Substitutions in a nanobody designed against acyl carrier protein

The target was an acyl carrier protein, possibly one domain of a longer chain, and the binder was a nanobody (VHH) of 123 residues. Nothing was assayed: the structures and all effects on binding are a model's predictions.

Target sequence: MNMADDVRELLKKHFWEMADDSSLSTGKQSTLPEDACEFFEEYAEKFHVDMASFNFRRYFPNEGIRFLPNAILPKYLQTDHHEPEPLTVNMLIESAKAGRWLYG

Starting binder: QVQLVESGGGLVQAGGSLRLSCTASGRTVSDMYMAWFRQAPGKERDRVSAIYRYIQVTWYHDSVKGRFTISRDNAKNTVYLQMNSLKPEDTAVYYCAASSRFFGRREDGYAYWGQGTQVTVSS

Here is the predicted structure of the unmutated complex.
């Protein structure tokens, strides 16, 4: 049994069958942030992936609270002004093989 | 083996605040998936907030986002739910829930439950 197939199986459990170059965060196969969080928790546990460097908001930027400026919001509610970075199935496979998140 | 004890519920006016506490025994709160659920009369139990174990993210149901804050104090082995700007719609029994394994949003994925604490918000 290989690591890549196990990652693909976990993705199918949470979402659908995804090609290795498909992104969870961008494009037609993008996932809802809340569902992605649930996946990443199980992924980290199952494959023993050190997620210390993982920056969730890099891939799933916050939309903020409508009409409230960032200056008065706690960080977890603040709007991010960058475009989502792609988070591909290949990135998940390579990080699982390495035992740690490789892409920040 | 794991026991969860909630406290801090009560009666409060709309616009008011309460802080719920969930103290765990038998296991460290940082080693568990911790969540708060609530159940209004005649409704199903819904997840209100959660602290993820491996990623640095807290989660909130849309109906409480911006008003509620979940936090963890490892020294006291306690998880808190700070509830601000309370509305009558927040009236419910609030439950602390935990699991050593991740099973998502559903209540049937949590192995350990507290007794519940009543929160009543009057208009």
């Amino acid at each position: 049994m290989n690591m890549a197939d196990d990652v693909r199986e976990l993705l199918k459990k949470h979402f659908w069958e995804m090609a290795d170059d498909s992104s969870l965060s961008t494009g037609k196969q993008s996932t809802l942030p809340e569902d992605a969080c649930e996946f990443f928790e199980e992924y980290a546990e199952k494959f023993h992936v050190d997620m210390a460097s993982f920056n969730f908001r890099r891939y799933f930027p916050n939309e903020g609270i409508r009409f409230l400026p960032n200056a008065i919001l706690p960080k977890y509610l603040q709007t991010d002004h960058h475009e989502p970075e792609p988070l591909t199935v290949n990135m998940l496979i390579e990080s699982a093989k390495a035992g740690r998140w490789l892409y920040g | 083996q794991v026991q969860l004890v909630e406290s801090g519920g009560g009666l409060v006016q709309a616009g008011g605040s309460l802080r719920l506490s969930c103290t765990a025994s038998g296991r460290t709160v940082s080693d568990m998936y911790m969540a708060w659920f609530r159940q209004a009369p005649g409704k199903e139990r819904d997840r209100v907030s959660a602290i993820y174990r491996y990623i640095q993210v807290t989660w909130y149901h849309d109906s409480v986002k911006g008003r509620f804050t979940i936090s963890r104090d490892n020294a006291k082995n306690t998880v808190y739910l700070q509830m601000n700007s309370l509305k009558p719609e927040d009236t419910a029994v609030y439950y602390c829930a935990a699991s050593s394994r991740f099973f998502g949003r559903r209540e049937d994925g949590y192995a350990y439950w507290g007794q519940g604490t009543q929160v009543t918000v009057s208009s």

The site centred on an acidic helical stretch of the target, where E34, D35, E38, E41, E42 and E45 lay among C37, F40 and A44. Nearby were the target's M51, F54, F56 and Y76. Numbering is sequential along each chain and follows no antibody scheme. Each variant carried one substitution in the binder and was compared with the incumbent, the best design up to that point.

V57G removed a CDR2 side chain that rested against the target's C37 and F56. This variant was predicted to bind about as tightly as the incumbent, and it was not kept. The glycine made no steady contact with the target, which suggests that the valine's small hydrophobic contact contributed little.

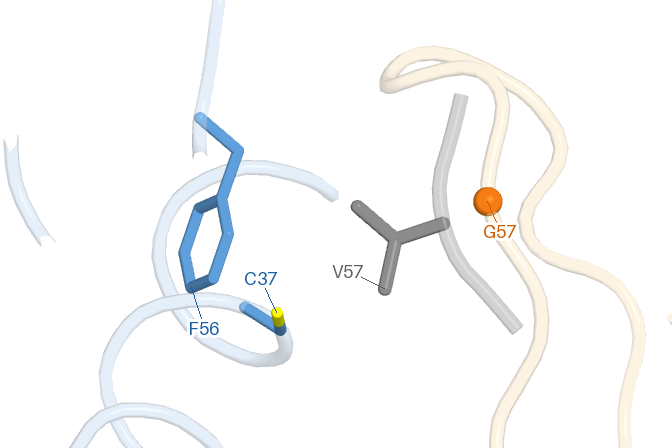
V57G beside target C37 and F56, with the old side chain in gray, the new one in orange and target residues in blue. In every panel, a dashed line is a polar contact in that particular model; only those that persist from model to model count as bonds in the text.

Y52I replaced a CDR2 tyrosine that lay against the target's C37 and E41. The change was modelled as strongly affinity-reducing. The variant could not be placed on the target with confidence, so its contacts are unknown. A short, branched side chain may have been unable to cover the helix as the flat ring did.

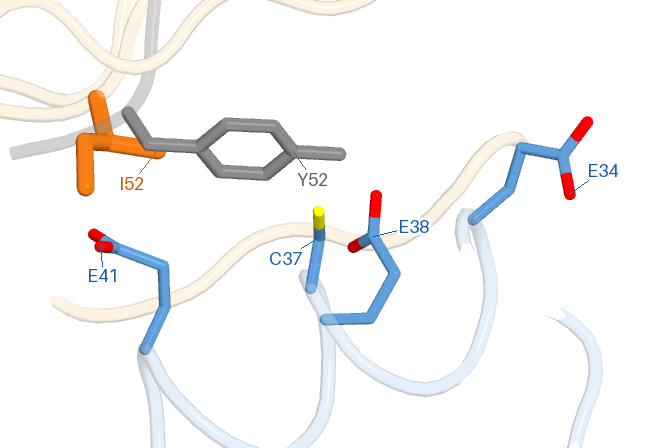
Y52I laid onto the earlier design's pose, with target E34, C37, E38 and E41.

R105Y changed a CDR3 arginine that touched the target's E34 and formed a salt bridge with D35. With tyrosine there, predicted affinity fell, and no reliable pose emerged. The likely cost was the loss of a positive charge facing acidic residues.

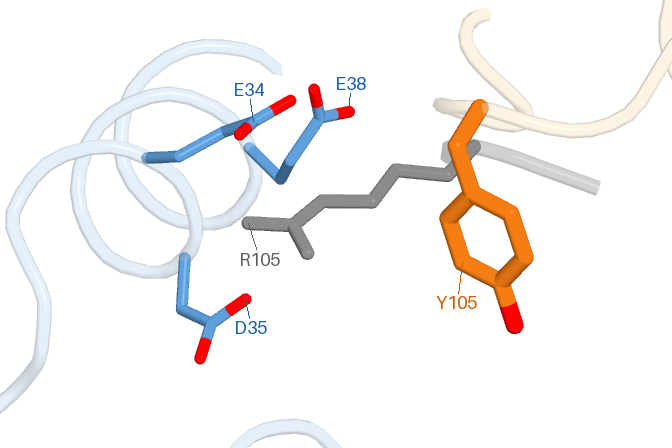
R105Y with target E34, D35 and E38.

Y54W enlarged a CDR2 residue that packed against the target's E41, A44 and E45 and hydrogen-bonded to E41 through its backbone. The binder's computed hold on the target was weaker. Its placement was uncertain, but the indole may have been too bulky for the shallow surface around A44.

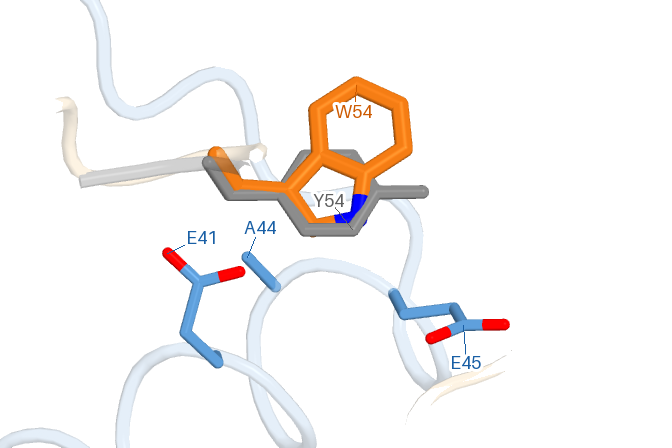
Y54W with target E41, A44 and E45.

Y54L put a smaller, aliphatic residue on that same patch of E41, A44 and E45. It improved predicted binding and became the incumbent. Leucine kept the backbone hydrogen bond and all the tyrosine's packing partners, while the binder's I55 stopped packing against E41. The contacts do not explain the gain, though leucine may simply have fitted better between the glutamate side chains.

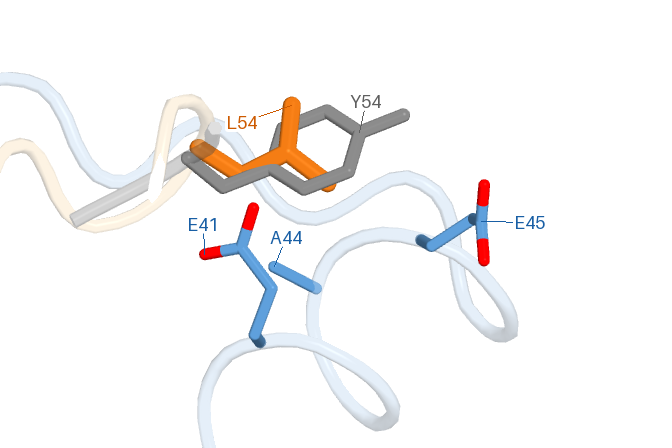
Y54L with target E41, A44 and E45.

R53K, made with L54 in place, exchanged basic residues at a CDR2 position whose backbone hydrogen-bonded to the target's E41. The variant was expected to bind much like the incumbent, which stayed. Lysine preserved that bond, although the binder's Y52 lost one to target E38. A backbone contact and a retained charge plausibly made the exchange easy to tolerate.

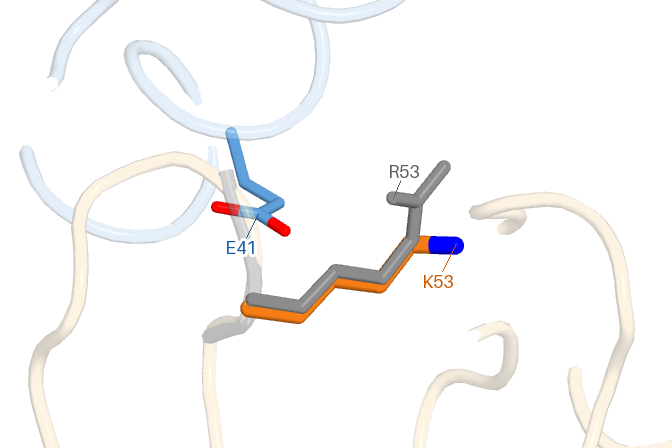
R53K with target E41.

Y33F took the hydroxyl off a CDR1 tyrosine that, in the incumbent, packed against the target's E41 and E45 and hydrogen-bonded to E45. The resulting binder was predicted to bind less tightly. Phenylalanine only grazed E41 and had no contact with E45. A ring without a polar tip seemed poorly suited to these charged surroundings.

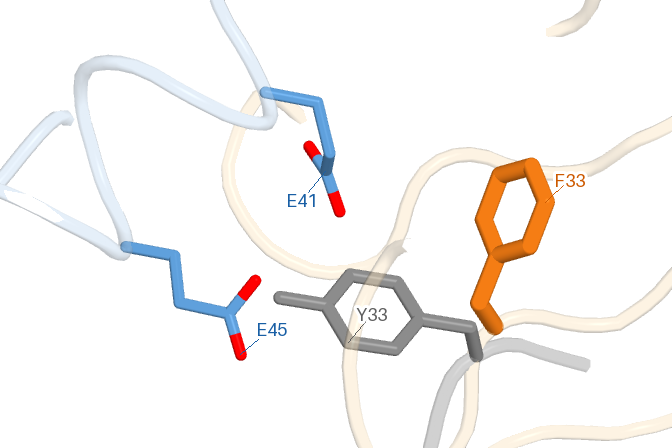
Y33F with target E41 and E45.

I55F altered the CDR2 residue that nestled among the target's C37, F40, M51 and F54, with a backbone hydrogen bond to E41. In the model this was a severely affinity-reducing change, and it left no dependable pose. Isoleucine occupied the most hydrophobic part of the site, where a rigid ring probably did not fit.

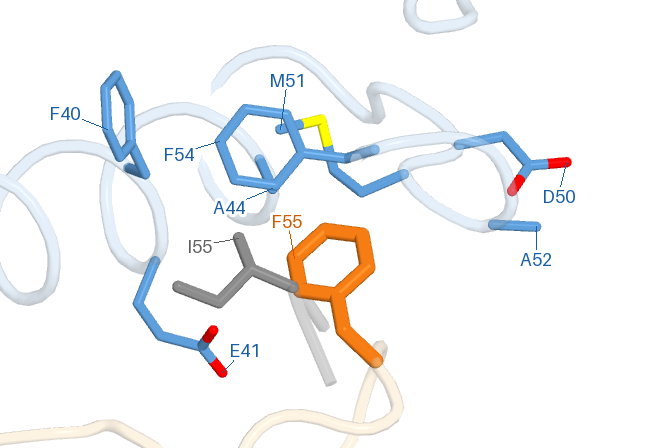
I55F laid onto the earlier design's pose, with target F40, E41, A44, D50, M51, A52 and F54.

G104N added a side chain to a CDR3 glycine that only brushed the target's E38. Predicted affinity dropped. Asparagine made no more of E38 than glycine had. Elsewhere, the binder's F102 lost its packing on target E41, while Y33 gained a hydrogen bond to that glutamate and I55 packed against it again. These mixed shifts give no clear cause, but the loop may have needed glycine's flexibility.

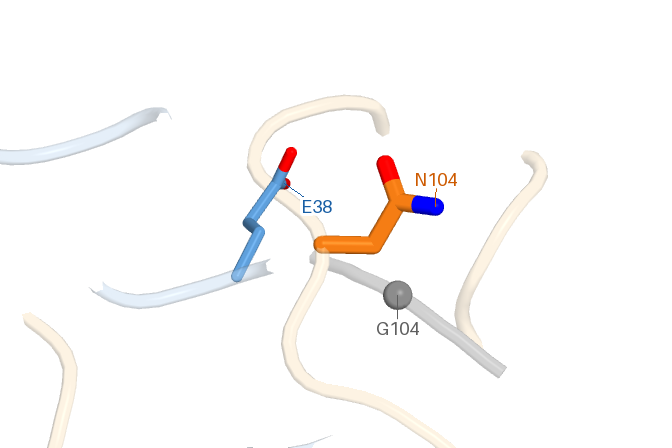
G104N with target E38.

I55L rearranged the branching of the side chain that sat among the target's C37, F40, M51 and F54. The modelled hold on the target was far weaker, with no trustworthy pose. Since leucine matches isoleucine in size and is similarly hydrophobic, this result and I55F together suggest a pocket selective for shape.

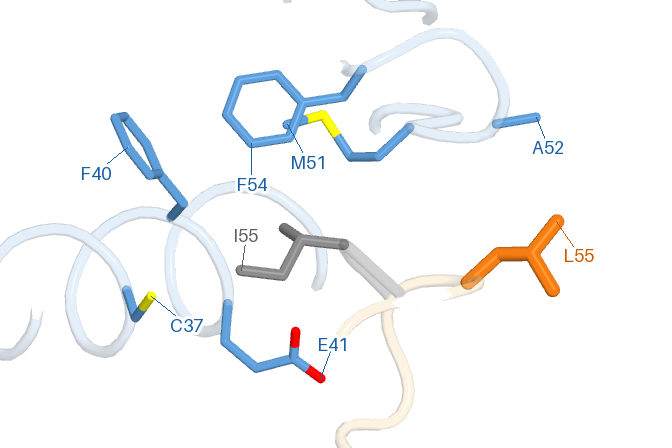
I55L laid onto the earlier design's pose, with target C37, F40, E41, M51, A52 and F54.

L54S put a small polar residue where leucine covered the target's E41, A44 and E45. It greatly impaired predicted binding, and the complex could not be modelled with confidence. Serine could in principle make the same backbone hydrogen bond, so the missing nonpolar bulk was the likelier cause. With tyrosine and tryptophan also behind leucine, a medium-sized hydrophobe seemed the best match.

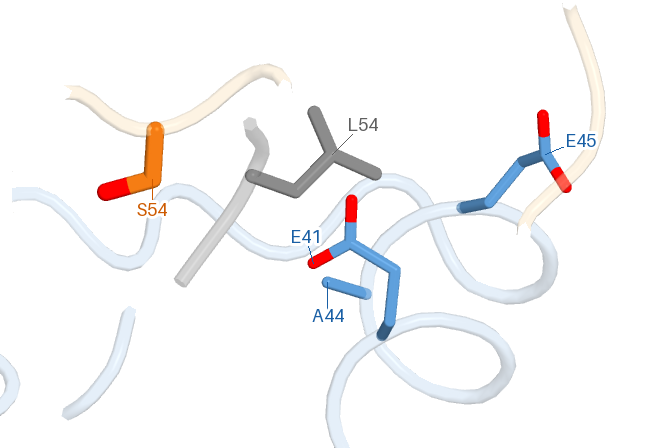
L54S laid onto the earlier design's pose, with target E41, A44 and E45.

Y52L replaced the tyrosine that by then packed against the target's C37, E38 and E41 and hydrogen-bonded to E38. This variant was computed to bind far more loosely, and its pose was unresolved. Two aliphatic replacements had now fared badly here, pointing to a need for the ring, its hydroxyl or both.

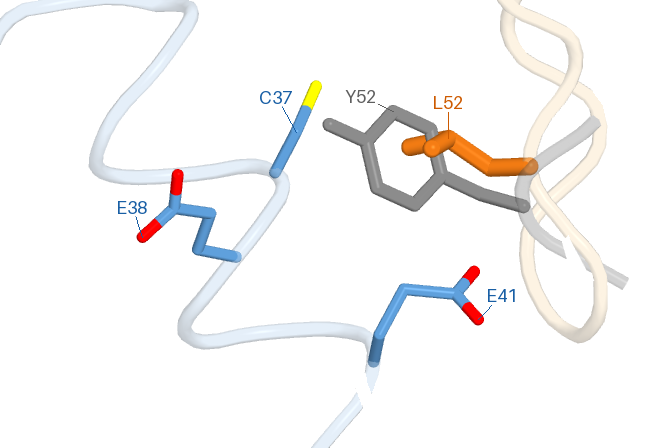
Y52L with target C37, E38 and E41.

Y33D introduced an acid in place of the CDR1 tyrosine that touched the target's E41 and hydrogen-bonded to E45. The binder was predicted to bind more tightly, and it became the incumbent. Aspartate packed against E41, bringing like charges together, which would ordinarily be unfavorable. However, the binder's R53 gained a salt bridge to target E45, and G104 a backbone hydrogen bond to E38. The benefit may have been indirect: a short, polar residue could have made room for R53 or helped orient it, as phenylalanine would not.

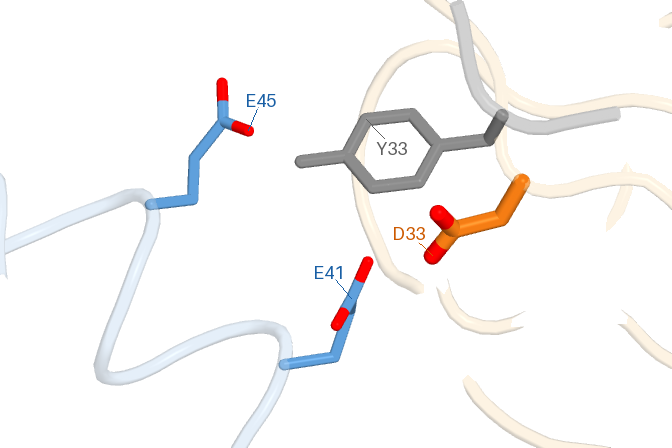
Y33D with target E41 and E45.

F103R, made on the design carrying D33 and L54, changed a CDR3 phenylalanine that had no steady contact with the target. It was modelled as affinity-enhancing and was carried forward. Arginine had no steady contact either. The binder's V57 gained packing on target C37, while its Y52 lost packing on E38, its K65 left L77, and its G104 lost the bond to E38. These shifts do not account for the improvement. Longer-range attraction to the acidic surface is one possible reason.

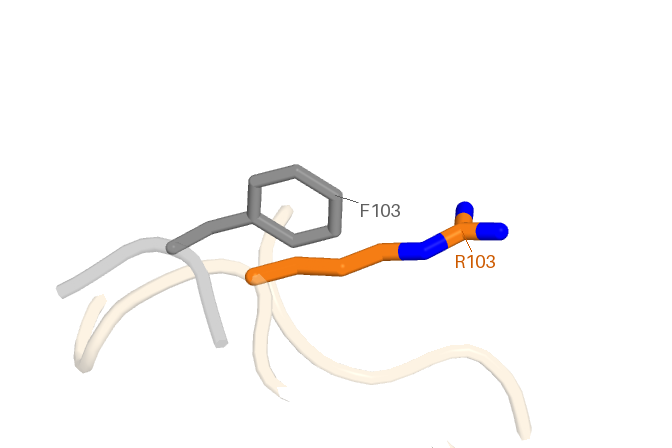
F103R, with no target residue close enough to be drawn.

R105H replaced an arginine that now formed salt bridges with the target's E34, D35 and E38, packed against E34 and E38, and hydrogen-bonded to E38 through its backbone. With histidine, expected affinity fell. The backbone bond and packing on E38 survived, and the binder's Y52 regained contact with E38, but the salt bridges were gone. Like tyrosine, a short and mostly neutral histidine apparently could not supply arginine's charge and reach.

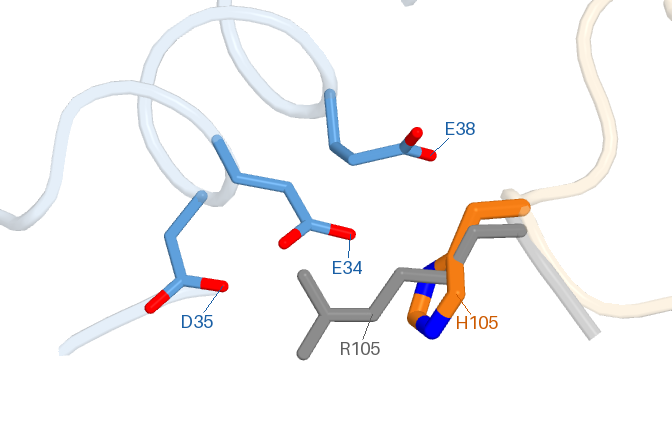
R105H with target E34, D35 and E38.

L54Y restored the original tyrosine, now alongside D33 and R103, where leucine packed against the target's E41, A44 and E45. The predicted hold on the target was much weaker. Tyrosine kept those partners and the backbone bond, and the binder's I55 packed against E41 again. However, the binder's R53 lost its salt bridge to E45, D33 its packing on E41, and R105 its packing on E34. The larger ring may have disturbed its neighbors, which would fit leucine's advantage in both backgrounds.

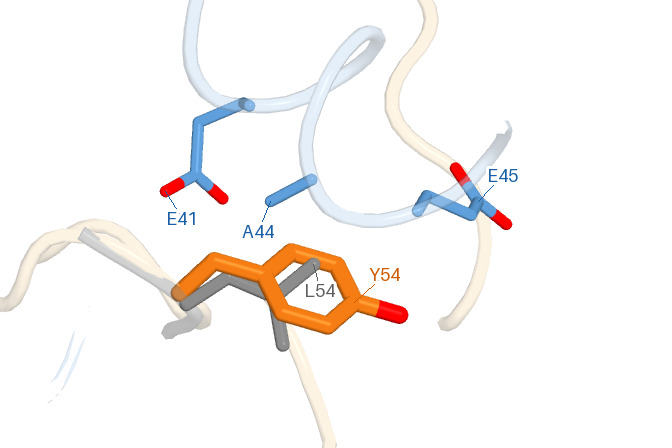
L54Y with target E41, A44 and E45.

The best design overall carried Y33D, Y54L and F103R. It was predicted to bind far better than the starting binder, although its modelled interface was only moderately confident.

Final binder: QVQLVESGGGLVQAGGSLRLSCTASGRTVSDMDMAWFRQAPGKERDRVSAIYRLIQVTWYHDSVKGRFTISRDNAKNTVYLQMNSLKPEDTAVYYCAASSRFRGRREDGYAYWGQGTQVTVSS

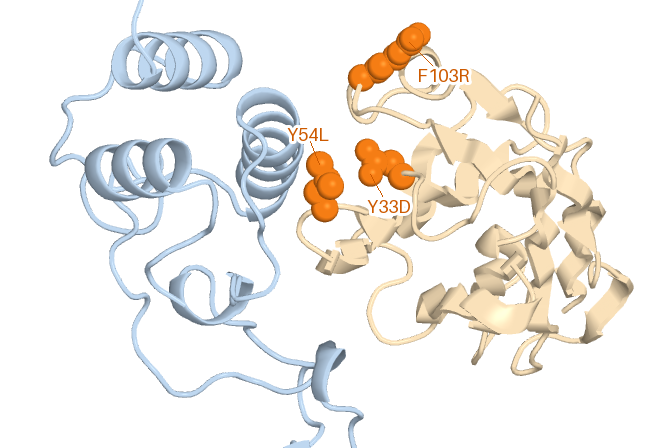
The whole final complex, with the target in pale blue, the binder in pale orange and the side chains that differ from the start as orange spheres.

For this target, the predictions favor a closely fitted CDR2 flanked by positive charge. In the binder, that means tyrosine at 52 against target C37 and E41, a medium-sized hydrophobe such as leucine at 54 over target A44, and isoleucine at 55 in the pocket of target C37, F40, M51 and F54. The backbones of binder positions 53 to 55 hydrogen-bonded to target E41. Arginine is favored at 105, facing target E34, D35 and E38, and the binder's R53 bridged to E41 and E45 in the final model, though lysine was tolerated before those bridges formed. Aspartate at 33 and arginine at 103 are also favored, probably for indirect reasons, while position 57 appeared permissive. The predictions argue against aliphatic residues at 52, rings or serine at 54, leucine or phenylalanine at 55, phenylalanine at 33, asparagine in place of G104, and giving up the charge at 105.